# Editing a nanobody against CutA

The target was the cation tolerance protein CutA. The nanobody's site on it combined a patch of helices with neighboring loops, including a glycine-rich stretch toward the end of the chain.

Target sequence: MADHLLVYITTQNEAEALRIGRAVVESRLAACANVLPAIRSVYWWDGRVVEDGEALLLLKTRAGVLEPLIQAVRELHSYSVPCVTAFPIVGGNPDYLKWVTEETTGGMNSGPGAPPPGAGGS

Starting nanobody: ELQLVESGGGLVQAGGSLTVSCAASGSTSGVYHSGWSRQAPGKERELVAEIYIDDYTRYADTVKGRFTISRDNAKNTLYLQMNSLKPEDTAMYYCAAMRFSFELLGAEVYWGQGTQVTVSG

Computed backbone of the complex, before any changes:
Amino acid sequence: MADHLLVYITTQNEAEALRIGRAVVESRLAACANVLPAIRSVYWWDGRVVEDGEALLLLKTRAGVLEPLIQAVRELHSYSVPCVTAFPIVGGNPDYLKWVTEETTGGMNSGPGAPPPGAGGS
Amino acid sequence: ELQLVESGGGLVQAGGSLTVSCAASGSTSGVYHSGWSRQAPGKERELVAEIYIDDYTRYADTVKGRFTISRDNAKNTLYLQMNSLKPEDTAMYYCAAMRFSFELLGAEVYWGQGTQVTVSG
Repeated sequence: MADHLLVYITTQNEAEALRIGRAVVESRLAACANVLPAIRSVYWWDGRVVEDGEALLLLKTRAGVLEPLIQAVRELHSYSVPCVTAFPIVGGNPDYLKWVTEETTGGMNSGPGAPPPGAGGS
Repeated sequence: ELQLVESGGGLVQAGGSLTVSCAASGSTSGVYHSGWSRQAPGKERELVAEIYIDDYTRYADTVKGRFTISRDNAKNTLYLQMNSLKPEDTAMYYCAAMRFSFELLGAEVYWGQGTQVTVSG
């Protein structure tokens, strides 16, 4: 398995792509999200080839959080069987890939949103 | 309602070893990141060690080579093995777990109440 992944997600519209992308980036499940607001989708449905408009969400992340990322997307997504697929990043700018790793780790104890023990947790 | 309870703290002499544990009760579904932090009197809380669902681990520089984080998924328990303890390791040790919350549409961090570790010189 490659250390870094591009995750391909189709959504009903741009607003959904942005909502999902924001949530998973804020959760450190992805380092960044790119949204293409309009794509044309062609597929088999009820024995026919149909054409629809959708949006595309692309995420860059580390392989170690793929499973929880997929689960988060499934919970956020309006479709019952959403397209969420991962492609290996076989290489790239090493500083950028290091940044992807850094932004998909941490955040538990030292980020601005982490409460101190006893101040606001369970 | 995930709850975390630490145990295993106590008094130990410098150079000694101690293991602290964190038992999780309730649902652990969706937890992807767990770890240990510590806070000494008059000091800011600092991250000590963390472990991800894929067993990737990270450590604070001050404990690398001396501390080991591990997990027993059958017991829903997180461990911190502390070797070569120093007086500077004296602190309240807290475990934490991070989960994606559908209700909050984002990450949620759960904290234990802590266990005291005191290292005498």

Every structure and outcome here was computed, and no binding was measured. Residues are numbered sequentially along each chain, not by an antibody scheme. All edits were to the nanobody, and each variant was built from and compared with the current lead, the best design so far.

## Variant 1: p.Gly106Asp

The binder's Gly106, in CDR3, only grazed target Ser27. With aspartate there, the variant ranked far lower than the start. It had no reliable pose to inspect, but the new negative charge may have been unwelcome near target Glu26.

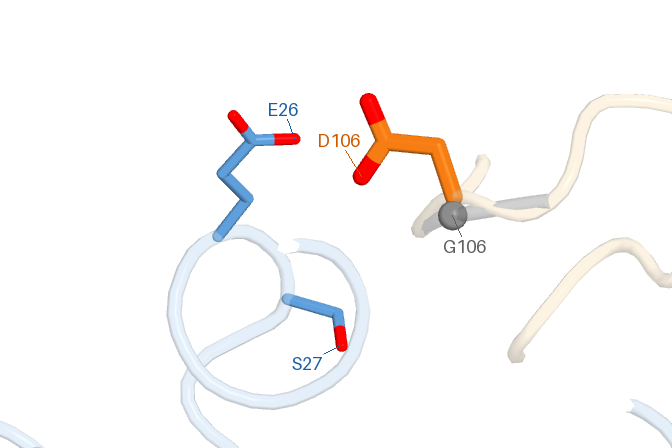
The p.Gly106Asp edit with target Glu26 and Ser27, showing the old side chain in gray, the new one in orange and the target's residues in blue. Only one of the repeated predictions is pictured each time, with dashes for its possible hydrogen bonds; some don't hold up in repeat predictions, and the text doesn't count them.

## Variant 2: p.Gly35Tyr

Binder Gly35, in CDR1, lightly touched target Met108. Tyrosine in its place was computed to be strongly unfavorable. The nanobody could not be placed with confidence, leaving the cause unclear.

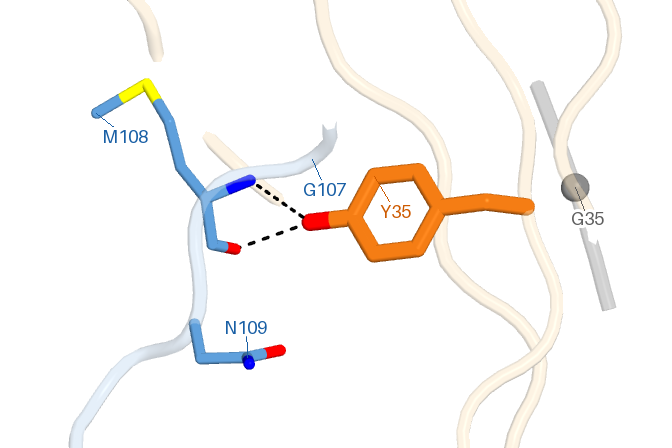
The p.Gly35Tyr edit with target Gly107, Met108 and Asn109.

## Variant 3: p.His33Asn/p.Tyr52Ala/p.Ala107Pro

In CDR1, binder His33 rested against target Gly106 and Met108. CDR2's Tyr52 contacted target Arg62 and Thr105 and hydrogen-bonded to the backbone of target Gly106. CDR3's Ala107 lay against target Ser27 and bonded to it through its own backbone.

The variant scored above the start and became the current lead. Binder Asn33 now hydrogen-bonded to the target's Gly106 backbone, Ala52 scarcely reached target Arg62, and Pro107 touched target Ser27 without the bond. Binder Glu50 and Tyr56 gained contacts with target Met108 and Thr101, respectively, while binder Ile53 and Tyr94 lost theirs with target Pro68 and Pro117. Asparagine may have taken over tyrosine's bond while proline stiffened CDR3, but their contributions could not be separated here.

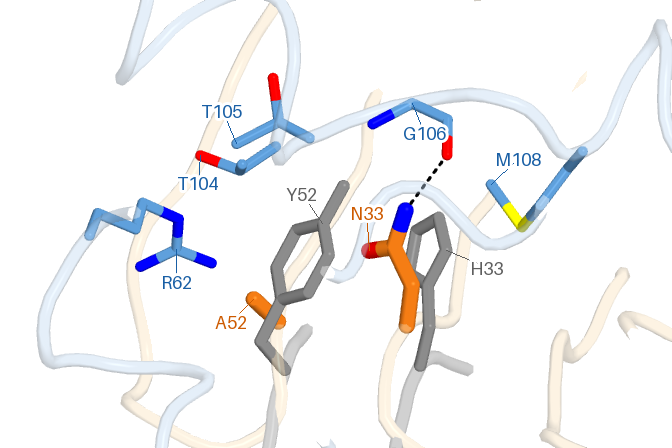
The p.His33Asn/p.Tyr52Ala edits with target Arg62, Thr105, Gly106 and Met108.

## Variant 4: p.Ser34Asp/p.Tyr56Asn/p.Glu108Lys

On the binder, Ser34 brushed target Met108, Tyr56 lay against target Arg62, Thr101 and Thr105, and Glu108 had no consistent partner. Together, the edits were predicted to destabilize the complex greatly. No dependable pose emerged; either charge change or the shorter side chain at 56 could have contributed.

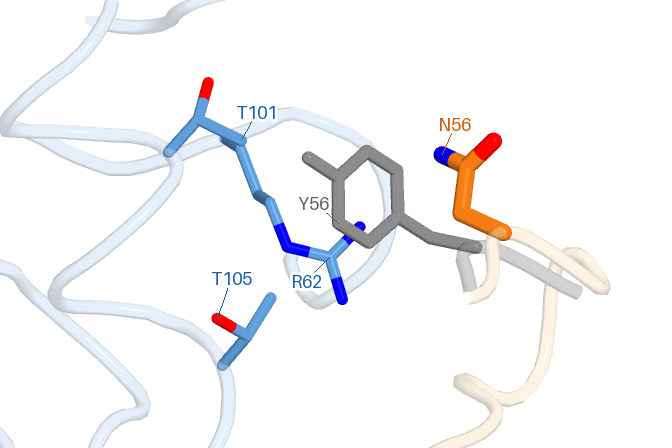
The p.Tyr56Asn edit, overlaid on the earlier design's pose, with target Arg62, Thr101 and Thr105.

## Variant 5: p.Gly35Ala/p.Ala97Tyr/p.Pro107Glu

Binder Gly35 and Ala97 both skimmed target Met108, while binder Pro107 sat against target Ser27. This combination scored far below the current lead, and its pose was uncertain. Added bulk at the base of CDR3, or an acid replacing the rigid proline, may have disturbed that loop.

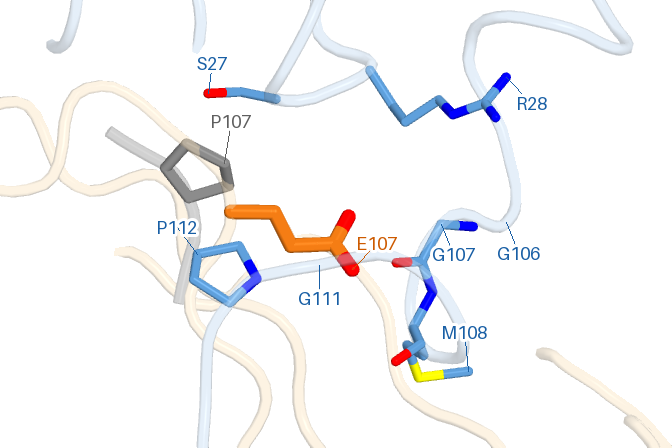
The p.Pro107Glu edit, overlaid on the earlier design's pose, with target Ser27, Arg28 and Met108.

## Variant 6: p.Tyr32Asn/p.Leu105Ile/p.Val109Met

Binder Tyr32 hydrogen-bonded to the target's Ser27 backbone and nestled against target Ser27, Leu29 and Pro68. In CDR3, Leu105 met target Leu76 and Val109 met target Met108. The variant ranked far lower, with no trustworthy pose. Asparagine could hardly replace the ring's nonpolar surface, although the other edits may also have hurt.

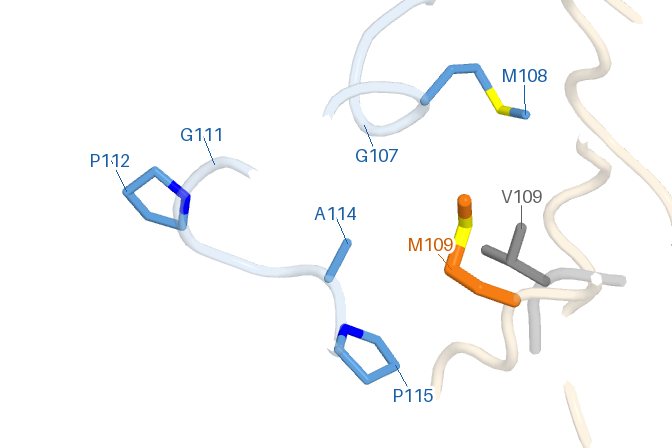
The p.Val109Met edit with target Gly107, Met108 and Pro112.

## Variant 7: p.Asp54Thr

CDR2's Asp54 formed a salt bridge with target Arg62 and touched target Gly64. Threonine was computed to be highly unfavorable, leaving the pose unresolved. A neutral side chain cannot balance arginine's charge, so the lost salt bridge was the likely cause.

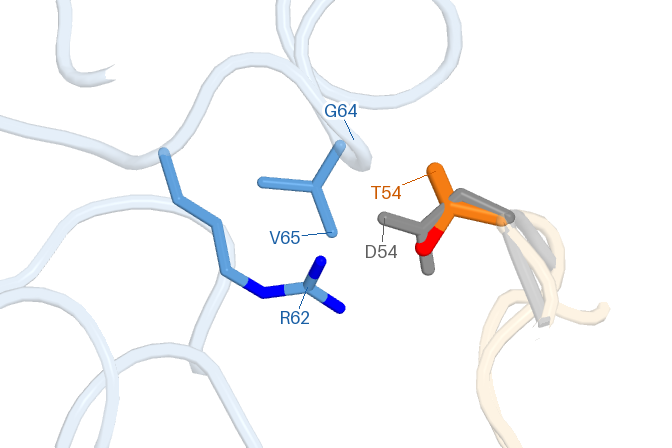
The p.Asp54Thr edit, overlaid on the earlier design's pose, with target Arg62, Gly64 and Val65.

## Variant 8: p.Gly35Trp/p.Glu50Val/p.Tyr56Glu

Binder Gly35 grazed target Met108. CDR2's Glu50 contacted target Gly106 and Met108, bonding to the former's backbone, and Tyr56 leaned on target Arg62, Thr101 and Thr105.

The variant ranked about level with the current lead and was not kept. In a shifted pose, binder Trp35 met target Gly107 and Met108, Val50 met target Thr105 and Gly106, and Glu56 retained tyrosine's partners. Binder Arg58 also reached target Glu102, and Pro107 reached target Met108. New packing may have offset the lost bond. Position 35 could evidently hold a large ring in this setting.

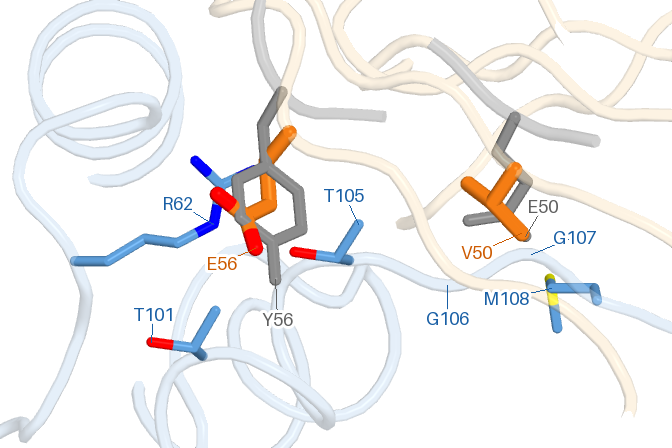
The p.Glu50Val/p.Tyr56Glu edits with target Arg62, Thr101, Thr105 and Gly106.

## Variant 9: p.Phe100Leu

CDR3's Phe100 rested on Ala72 and Leu76 of a target helix. Leucine was predicted to destabilize the complex severely, and no clear pose remained. Although also hydrophobic, it probably could not cover the patch as the broad ring had.

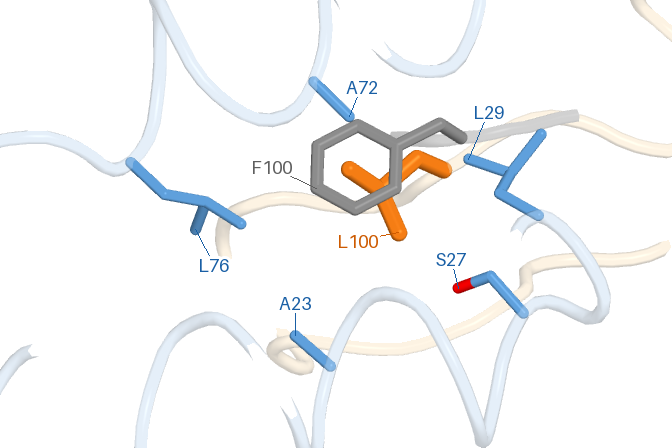
The p.Phe100Leu edit with target Ala23, Leu29, Ala72 and Leu76.

## Variant 10: p.Leu105Val

Binder Leu105 contacted target Leu76. The valine variant ranked higher and became the current lead. Val105 preserved that contact, while binder Phe100 gained target Ala23 and binder Pro107 gained target Glu26. The shorter side chain may have let this version of CDR3 settle closer to the helices.

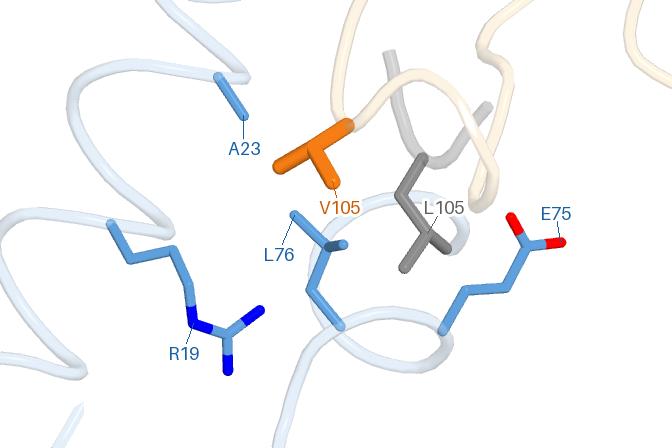
The p.Leu105Val edit with target Arg19, Ala23, Glu75 and Leu76.

## Variant 11: p.Tyr32Trp/p.Arg58Asn/p.Glu108Asp

Binder Tyr32 bonded to the target's Ser27 backbone and touched target Leu29 and Pro68. Binder Arg58 hydrogen-bonded to target Thr105, and binder Glu108 just reached target Pro112. The result scored far below the current lead and lacked a reliable pose. Disrupted hydrogen bonds at 32 and 58 were plausible causes, though neither edit was tested alone.

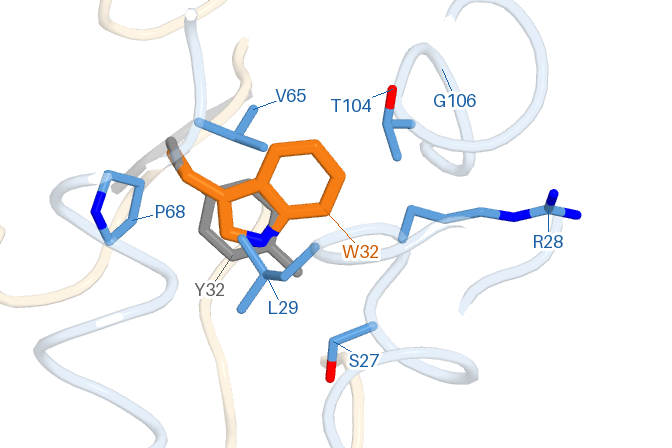
The p.Tyr32Trp edit with target Ser27, Leu29 and Pro68.

## Variant 12: p.Val105Leu/p.Gly106Asp/p.Pro107Ala

Along CDR3, Val105 touched target Leu76, Gly106 brushed target Ala23 and Ser27, and Pro107 lay against target Glu26 and Ser27. Changing all three was computed to be strongly unfavorable.

Binder Leu105 still met target Leu76, Ala107 retained only target Ser27, and Met98 traded target Ser27 for Arg28. Binder Asp106 sat close to target Glu26, suggesting repulsion between the acids, although the two reversions may have added to the cost.

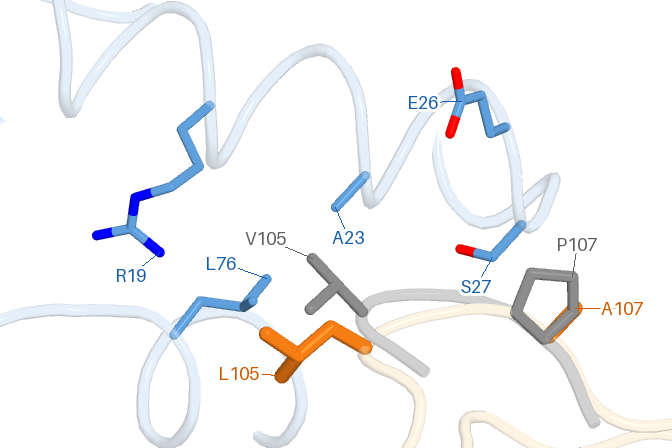
The p.Val105Leu/p.Pro107Ala edits with target Glu26, Ser27 and Leu76.

## Variant 13: p.Gly106Asp

This time binder Gly106, in light contact with target Ala23 and Ser27, changed alone. The variant ranked far lower and gave no convincing pose. Aspartate was therefore enough to do the damage, perhaps through repulsion from target Glu26 or the loss of glycine's backbone freedom.

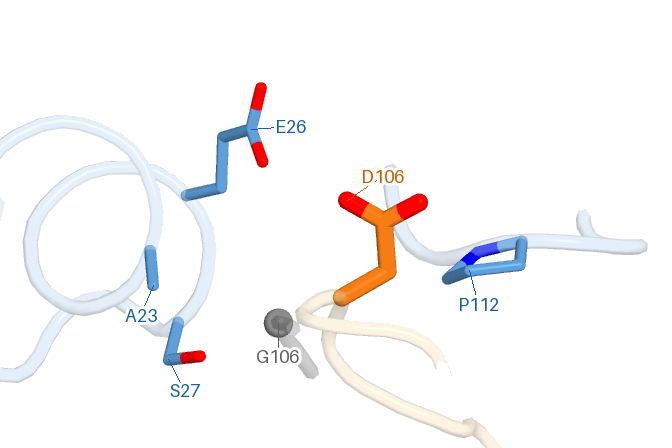
The p.Gly106Asp edit with target Ala23, Glu26 and Ser27.

## Variant 14: p.Asn33His

Binder Asn33 bonded to the target's Gly106 backbone and touched target Met108. Restoring histidine scored below the current lead. His33 bonded instead to the backbone of target Thr104 and contacted target Thr105 and Met108, while binder Met98 lost target Ser27. Histidine's bonding geometry may have suited this loop less well.

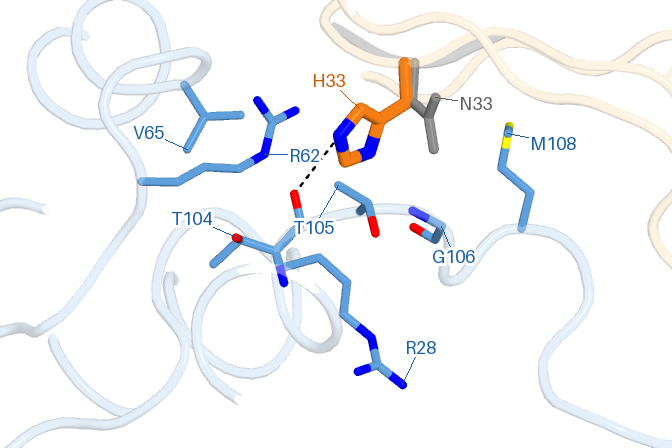
The p.Asn33His edit with target Thr104, Thr105, Gly106 and Met108.

## Variant 15: p.Phe100Leu

Binder Phe100 now contacted target Ala23, Ser27, Ala72 and Leu76. Leucine was again predicted to destabilize the complex greatly, with no dependable pose. It was probably too small to span the two helices.

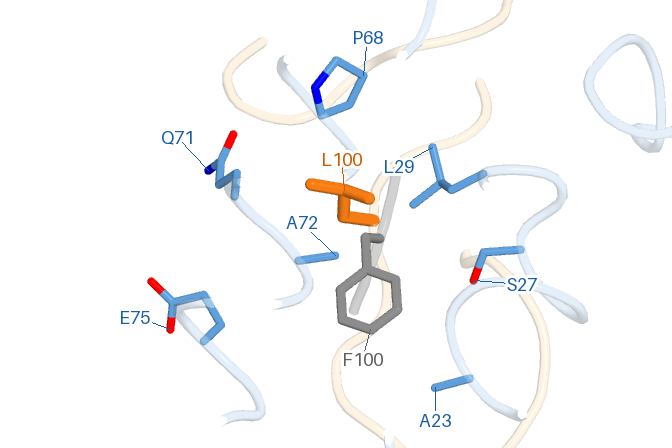
The p.Phe100Leu edit with target Ala23, Ser27 and Ala72.

## Variant 16: p.Asn33Tyr/p.Phe102Ala/p.Val105Leu

Binder Asn33 bonded to the target's Gly106 backbone and lay against target Met108. In CDR3, Phe102 rested on target Glu75 and Leu76, and Val105 also touched that leucine.

The variant scored far above the current lead and replaced it. Binder Tyr33 hydrogen-bonded to the backbones of target Arg28, Thr104 and Thr105, fitting against these and target Val65 and Gly106. Binder Ala102 hardly reached phenylalanine's former partners, and Leu105 met target Arg19.

Elsewhere, binder Glu50 switched its bonding from the backbone of target Gly106 to those of Gly107 and Met108. Binder Arg58 bonded to the target's Glu102 backbone, and binder Met98 lost target Ser27 and Gly107. Tyrosine's long, hydroxyl-tipped side chain plausibly helped by bridging target loops, but no variant isolated it.

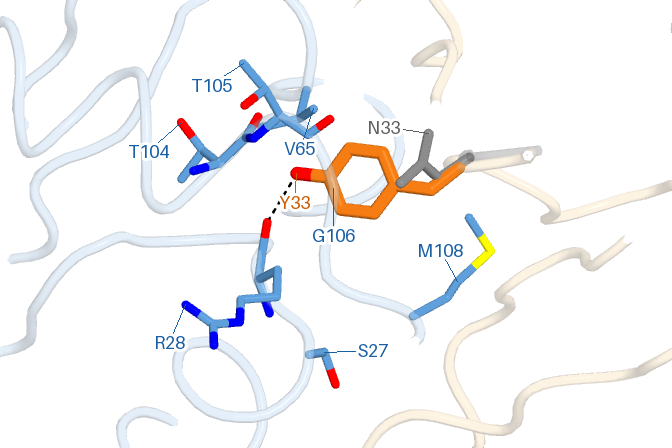
The p.Asn33Tyr edit with target Arg28, Val65, Thr104 and Thr105.

## The resulting design: p.His33Tyr/p.Tyr52Ala/p.Phe102Ala/p.Ala107Pro

Variant 16 was the best overall, ranking far higher than the start with a confidently predicted interface. It carried four net edits, since position 105 had returned to leucine.

Final nanobody: ELQLVESGGGLVQAGGSLTVSCAASGSTSGVYYSGWSRQAPGKERELVAEIAIDDYTRYADTVKGRFTISRDNAKNTLYLQMNSLKPEDTAMYYCAAMRFSAELLGPEVYWGQGTQVTVSG

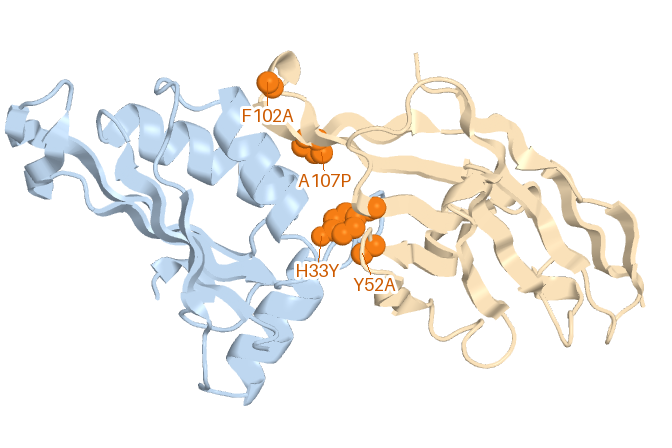
The whole final complex, with the target pale blue, the binder pale orange and side chains differing from the start as orange spheres.

## What CutA wants from a binder

Against the target's helices and adjoining loop, the predictions favored aromatic binder residues: Phe100 over target Ala23, Ala72 and Leu76, and Tyr32 beside target Ser27, Leu29 and Pro68. They also favored an acid at binder position 54, opposite target Arg62.

Along the target's glycine-rich stretch, they favored side chains that bond to exposed backbone. Binder Glu50 did this, as did position 33, where asparagine ranked above histidine and tyrosine featured in the best combination. Binder Tyr56 and Arg58 lay alongside, while the binder's nonpolar Ala96, Met98 and Val109 surrounded target Met108.

The best design managed without rings at binder positions 52 and 102 and kept proline at 107; valine or leucine served at 105, depending on context. The clearest edits to avoid, each computed to be strongly unfavorable alone, were aspartate at 106 near target Glu26, leucine at 100, threonine at 54 and tyrosine at 35.